# Fitting a helical minibinder to a bacterial DUF4164 protein

The target's only glycine sat in the middle of the binding site, leaving a gap in the side chains of a helix otherwise lined with isoleucine, leucine and arginine. That target was a bacterial DUF4164 domain-containing protein, and the binder was a 68-residue minibinder with two helices. All structures and outcomes here came from a structural model, so they are plausible predictions that no experiment has checked.

Target sequence: MTDETTNLVLEHLKRLQAEQTASRERDQEILSRLAQIEIGLARLARDQASNHAETVEDRHVVDKIKSRLDRIERRLDLVEHPPQ

Starting binder: PPPEGLSPPEARAAAFRREGELIGEIVDDLEAVVELLEESGSPDAAYVRRALEATRRTRRTVLEAAAQ

Predicted structure:
Amino acid sequence: MTDETTNLVLEHLKRLQAEQTASRERDQEILSRLAQIEIGLARLARDQASNHAETVEDRHVVDKIKSRLDRIERRLDLVEHPPQ
Amino acid sequence: PPPEGLSPPEARAAAFRREGELIGEIVDDLEAVVELLEESGSPDAAYVRRALEATRRTRRTVLEAAAQ
């Protein structure tokens, strides 16, 4: 019973460790993609200012996306670097 | 790059097409983020999906403007 329980716990811990590693890799890719989106939004904002894009709707969507991305980046950063 | 030798309406249309392409790249990245968040069961997936849907709408509007 003790040996069987010890083996089950060790298998569970190995699964948790693999899931944590996979989760960290997903978070890294998400952060990378968010950084790419921030660059794209800055480029878009510059092109809109340069090309006289005067639609108020474009500015509102850019601001909305940026606000939501900032919130998501903070949540991912807190998971990666939790406060002590 | 800026269009050269184009009339004002043609230059405007080319600018909107370029913006649509840039927005399309953003859509692709948002789709990837949503998929990754959904795989992890993160509640942030719904948050990003709303941003994705708004960005898709903007892309459509910009490309429609380019066609006018």

At the start, the binder's first helix made most of the contacts. Its Ile26 lay against target Ile37, Gly40 and Leu41, while its Leu22, Ile23, Leu30, Val33, Leu36 and Leu37 extended a hydrophobic stripe in both directions. On the second helix, Val48 touched target Ile72 and Asp44 paired with target Arg75. Each variant was made from the best design so far, called the template, and compared with it. Mutations always refer to the binder.

## The flanks of the hydrophobic stripe

The first variant combined L36A with A54L, and predicted binding was reduced. Binder Leu36 had rested against target Arg26, Glu29 and Ile30, whereas Ala54, on the second helix, had no steady partner. The model could not place the variant reliably, so its new contacts were unknown. Alanine may have left the end of the stripe underpacked, or leucine may have added unwelcome bulk at position 54.

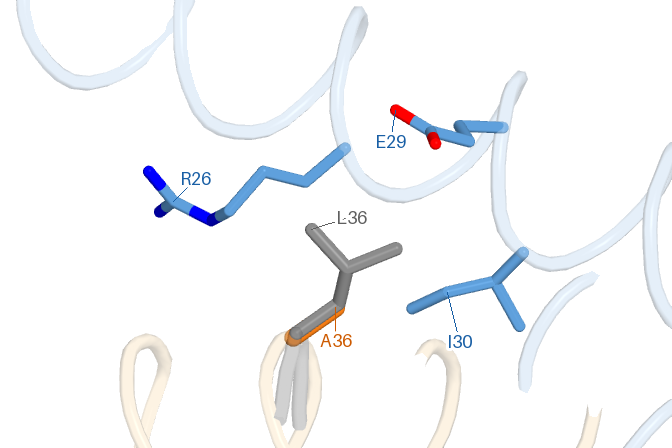
L36A laid onto the earlier design's pose near target Arg26, Glu29 and Ile30, with the old side chain gray, the new one orange and target residues blue. Here and below, any dashes link polar atoms that lie close in one sampled model; a bond that most other predictions lack is treated as absent in the text.

Y47R left predicted binding essentially unchanged. Tyr47, on the binder's second helix, had only grazed target Arg68 and Arg71. The new arginine packed against Arg68 but brought its positive charge close to Arg71, so any gain in packing may have been offset by repulsion. The template kept its tyrosine.

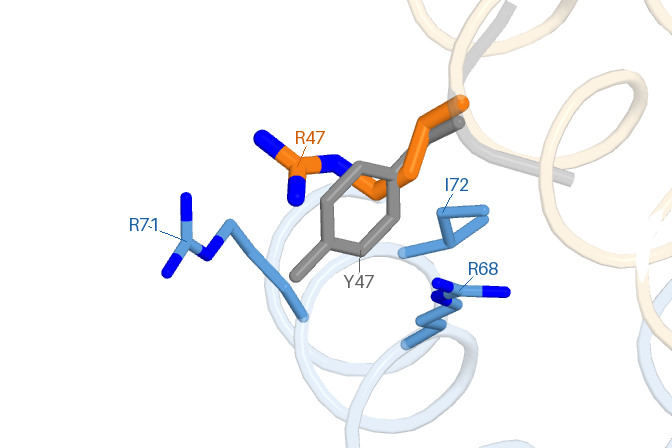
Y47R beside target Arg68, Arg71 and Ile72.

E19D together with D29I scored below the template. On the first helix, Glu19 had leaned on target Leu44 despite the nearby negative charge of target Asp58. Binder Asp29 had touched target Ile37 and formed a salt bridge with Arg33. No dependable pose emerged for the variant. Aspartate offers less carbon for packing than glutamate, and isoleucine cannot pair with an arginine's charge, so either mutation could have contributed.

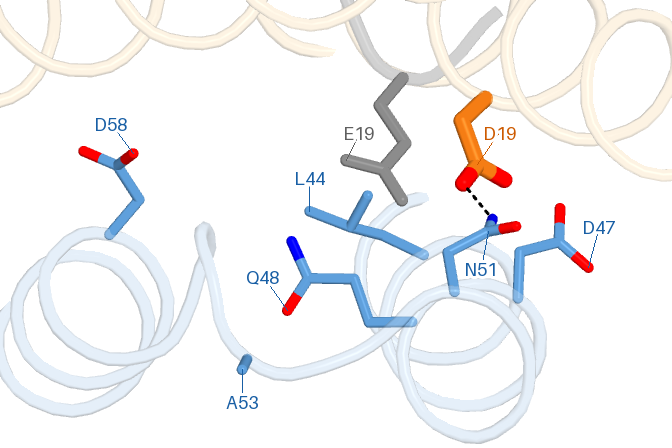
E19D among target residues including Leu44, Asp47 and Asp58.

With Y47W, the design scored about level with the template and was not kept. Tryptophan merely brushed target Arg68, much as tyrosine had brushed Arg68 and Arg71. In this pose, position 47 seemed too loosely engaged for a larger ring to matter.

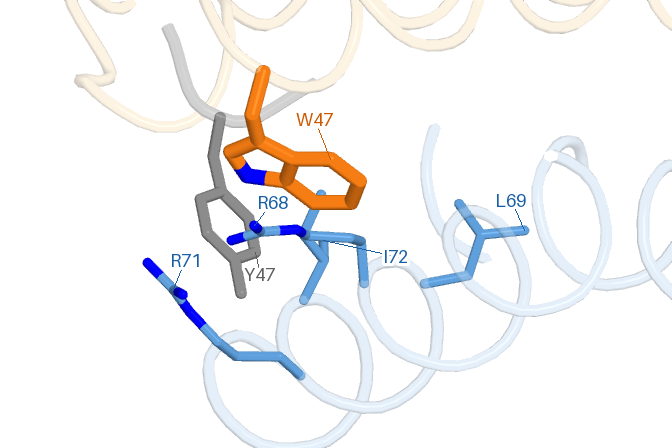
Y47W with target Arg68, Leu69, Arg71 and Ile72.

Predicted binding was reduced when E19W was paired with D29Y. Both put large aromatic groups where acidic side chains had met target Leu44, Arg33 and Ile37, and the resulting complex was too uncertain to read. Crowding was one possible cause. Another was that tyrosine, like isoleucine before it, replaced the compact polar partner of target Arg33.

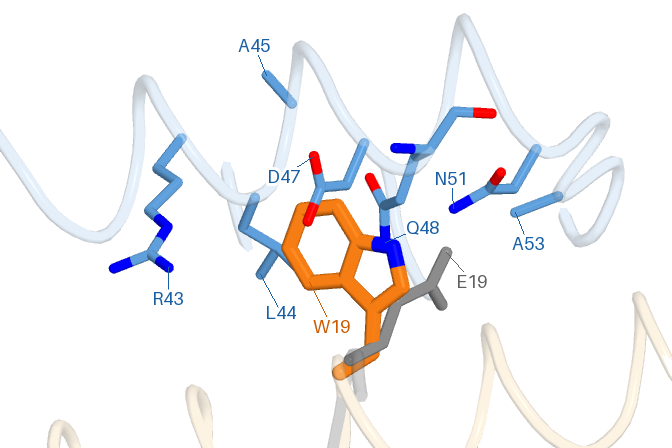
E19W laid onto the earlier design's pose, near target Arg43, Leu44, Asp47 and Gln48.

E19K with I23L made no appreciable difference to predicted binding. Both positions still packed against target Leu44, and Lys19 turned the like-charge pairing with target Asp58 into a salt bridge. The contacts did not explain why this brought no gain, although exposed salt bridges often contribute little because water solvates the separate charges well. Neither mutation was carried forward.

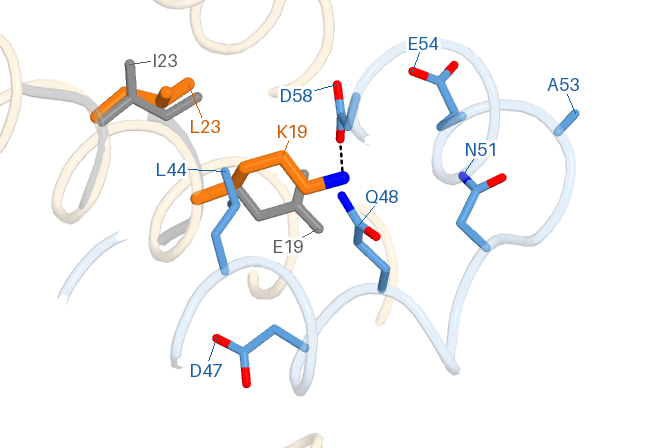
E19K and I23L facing target residues including Leu44, Asp47 and Asp58.

## The hollow at target Gly40

The variant carrying G5E and I26L scored below the template. Binder Gly5 lay in a loop with no lasting target contact, while Ile26 covered target Ile37, Gly40 and Leu41 at the center of the site. The variant had no trustworthy docked arrangement. Leucine matches isoleucine in size but branches farther from the backbone and may have fitted the hollow less well, though an effect of the loop mutation could not be excluded.

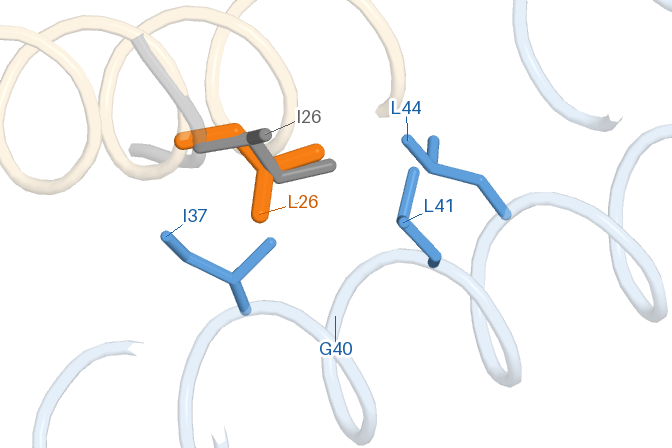
I26L against target Ile37, Gly40, Leu41 and Leu44.

Combining I26Y with T61Y reduced predicted binding. Thr61, on the binder's second helix, had made no consistent contact, and once again the model could not settle on a pose. A tyrosine at position 26 was plausibly too large for the shallow space over target Gly40, but the second tyrosine may have interfered too. The starting design remained the template.

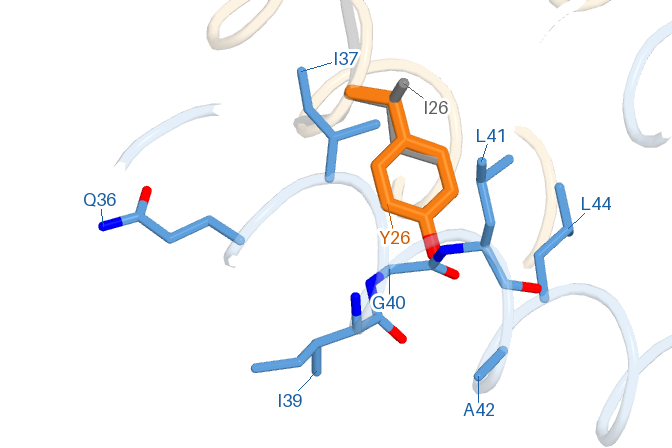
I26Y laid onto the earlier design's pose, near target Ile37, Gly40, Leu41 and Leu44.

## The second helix and target Arg68

A54G, on its own, greatly improved predicted binding and became the new template. Alanine had made no steady contact, and glycine only skimmed target Arg68, so direct contacts did not account for the gain. Elsewhere in this template, however, binder Tyr47 packed against target Arg71 and Ile72, and binder Thr58 reached target Val61.

One reasonable inference was that removing a methyl group let the second helix settle closer to the target, outweighing glycine's usual cost to helix stability. That also fitted the lower score of the earlier variant containing A54L, although L36A had accompanied it.

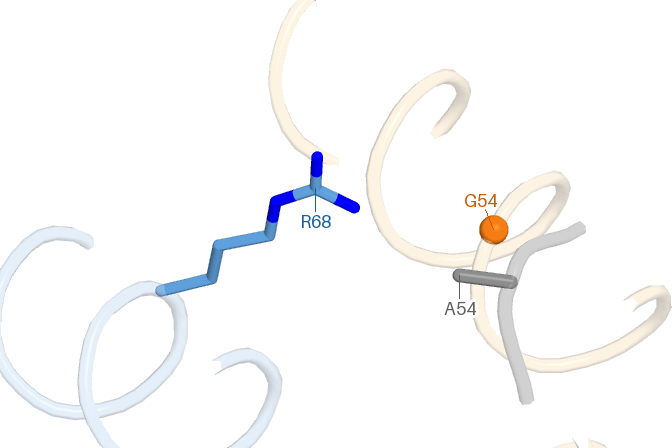
A54G next to target Arg68.

On the Gly54 template, Y47L reduced predicted binding. Leucine retained the contacts with target Arg71 and Ile72 and even added Arg75, so no lost partner explained the result. With position 47 now engaged, a flat ring may have suited the arginine side chains better than a branched aliphatic group did. The earlier neutral substitutions had been made when this position hardly reached the target.

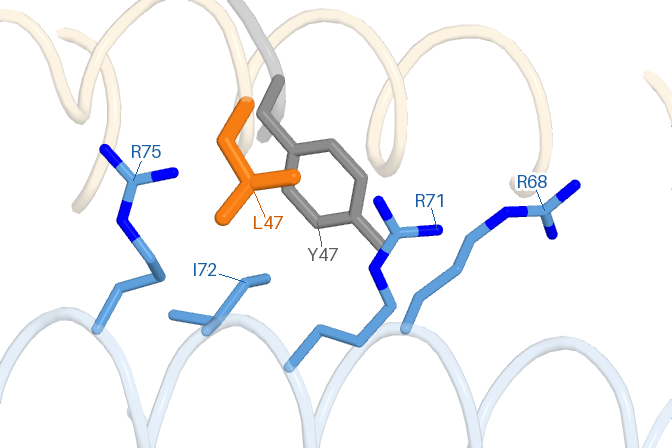
Y47L among target Arg68, Arg71, Ile72 and Arg75.

## Along both helices and their charged borders

L22P scored far below the template. Leu22, within the binder's first helix, had lain against target Arg43 and Leu44, and the proline variant could not be docked with confidence. Proline lacks the backbone amide hydrogen needed for helical hydrogen bonding. It probably distorted the helix one turn from binder Ile26, besides removing leucine's packing surface.

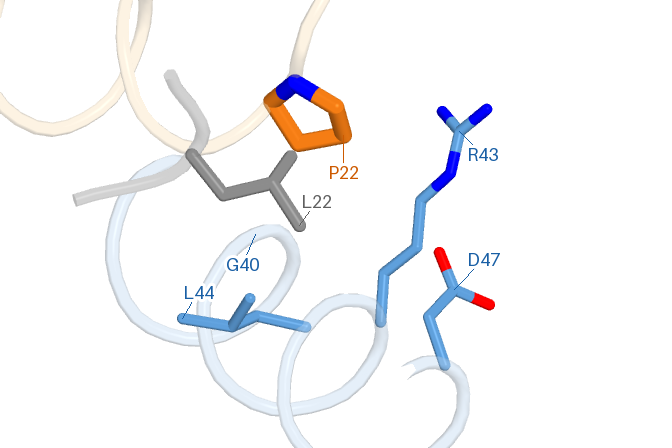
L22P near target Gly40, Arg43, Leu44 and Asp47.

D29N and T58E together improved predicted binding, and both entered the template. Binder Asn29 still packed against target Arg33 and Ile37, with a hydrogen bond to Arg33 replacing the salt bridge. On the second helix, Glu58 kept threonine's contact with target Val61, extended to Lys64 and formed a salt bridge with Arg68. Binder Arg18 and Leu22 also gained packing against target Asp47, while binder Arg57 came near the like charge of target Arg68.

Glutamate's reach and charge looked well matched to this basic patch, and asparagine preserved a small polar group at position 29. Neither mutation was tested alone, so the credit belonged to the pair.

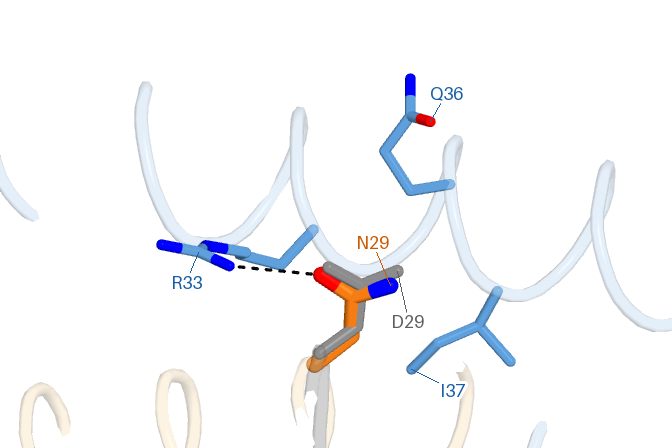
D29N with target Arg33, Gln36 and Ile37.

The next variant, Y47F with A65K, scored above the template and replaced it. Phenylalanine touched the same target residues as tyrosine had by then, Arg71, Ile72 and Arg75, suggesting that the hydroxyl was dispensable. Near the end of the second helix, Ala65 had lacked a regular partner, whereas Lys65 packed against target Glu57 and Asp58 and formed salt bridges with both.

Binder Ala15 also picked up target Glu54, and binder Ala51 picked up Ile72, while binder Arg18 lost its packing and salt bridge with Asp47. A positive charge beside the acidic loop was an appealing explanation, but its effect could not be separated from that of Y47F.

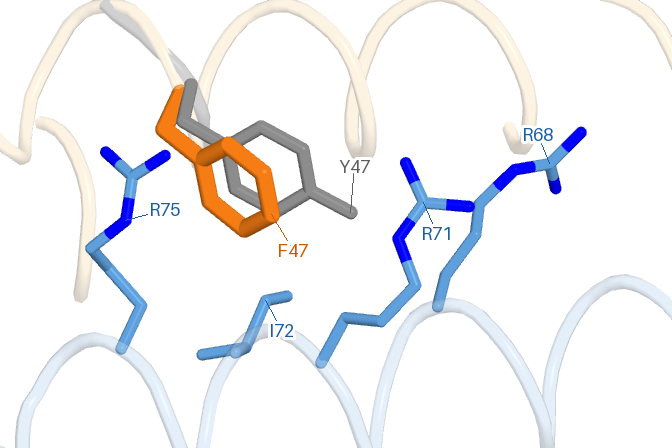
Y47F beside target Arg68, Arg71, Ile72 and Arg75.

## From the acidic loop back to the center

Predicted binding was about the same after F16Y. Phe16, early in the binder's first helix, had contacted target Thr55 and Asp58. Tyrosine packed against His52 and Asp58 and made a hydrogen bond to the latter. Binder Arg18 regained its salt bridge with target Asp47, and binder Glu19 was no longer close to Asp58. In exchange, binder Arg12 lost its salt bridge with target Glu57, and binder Ala15 lost Glu54. These shifts may have cancelled, and Phe16 stayed.

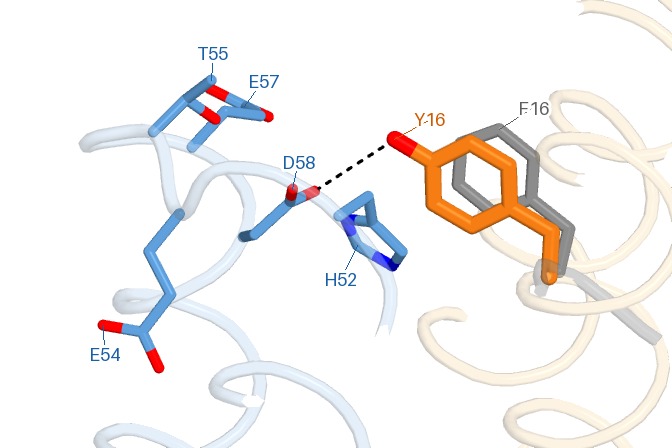
F16Y near target His52, Thr55, Glu57 and Asp58.

R18K scored on a par with the template and was not adopted. Binder Arg18 was by now only just touching target Asp47, and the lysine sat near the positive charge of target Arg43. Contacts from binder Ile23 to target Ile65 and from binder Ala51 to target Ile72 dropped out without an evident penalty. The choice between these basic residues seemed to matter little.

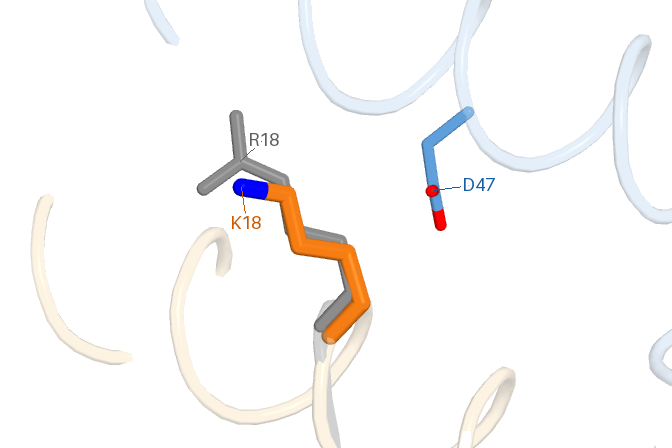
R18K with target Asp47.

L22V combined with I26Y sharply reduced predicted binding. Binder Leu22 had spanned target Arg43, Leu44 and Asp47, but the shorter valine reached only Leu44. Tyr26 kept isoleucine's contacts with target Ile37 and Ile65 and added a hydrogen bond to the Ile65 backbone, yet lost Gly40 and Leu41. Farther away, binder Arg12 lost target Glu57, and binder Ala15 lost Asn51 and Glu54, hinting that the helix had shifted. The new hydrogen bond apparently could not replace snug central packing. Both variants containing I26Y scored below their templates, though each carried another mutation.

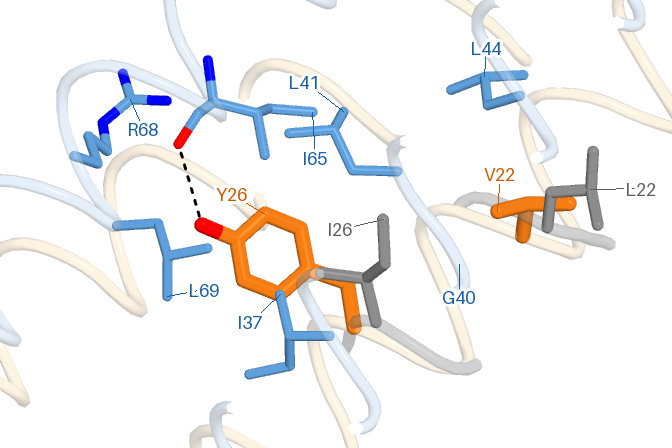
I26Y and L22V among target residues including Ile37, Gly40, Leu41, Leu44 and Ile65.

## The whole interface

The best design was the template obtained with Y47F and A65K, which also carried D29N, A54G and T58E. It scored far above the starting binder, and its interface was predicted with confidence.

Final binder: PPPEGLSPPEARAAAFRREGELIGEIVDNLEAVVELLEESGSPDAAFVRRALEGTRRERRTVLEKAAQ

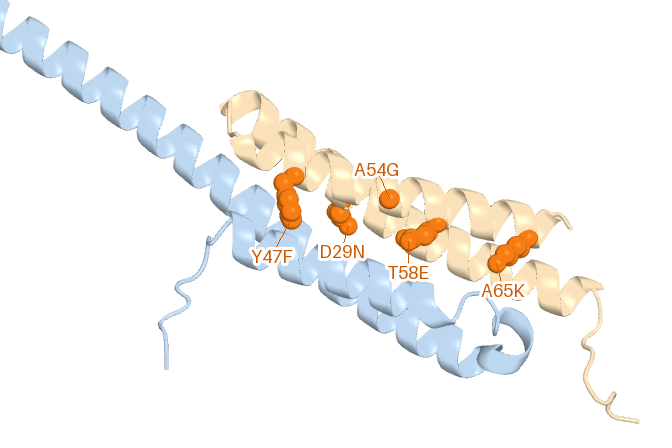
The whole final complex, with the target pale blue, the binder pale orange and side chains that differ from the start as orange spheres.

The predictions favored an aliphatic stripe on the binder's first helix, with Ile26 over target Gly40, Leu22 and Ile23 against target Leu44, and Leu30, Val33, Leu36 and Leu37 covering target Ile37 and Ile30. On the second helix, the clearest preference was glycine at position 54, beside target Arg68. With that in place, an aromatic ring at position 47 was favored over leucine against target Arg71, Ile72 and Arg75.

Around this core, the higher-scoring combinations matched the local polarity: a small polar residue at binder position 29 for target Arg33, glutamate at 58 for target Lys64 and Arg68, and lysine at 65 for target Glu57 and Asp58. The predictions argued most directly against proline at position 22. With less certainty, since the mutations came in pairs, they also discouraged reshaping Ile26, shortening Leu22 or Leu36, adding bulk at 54, and placing large hydrophobic side chains at 29.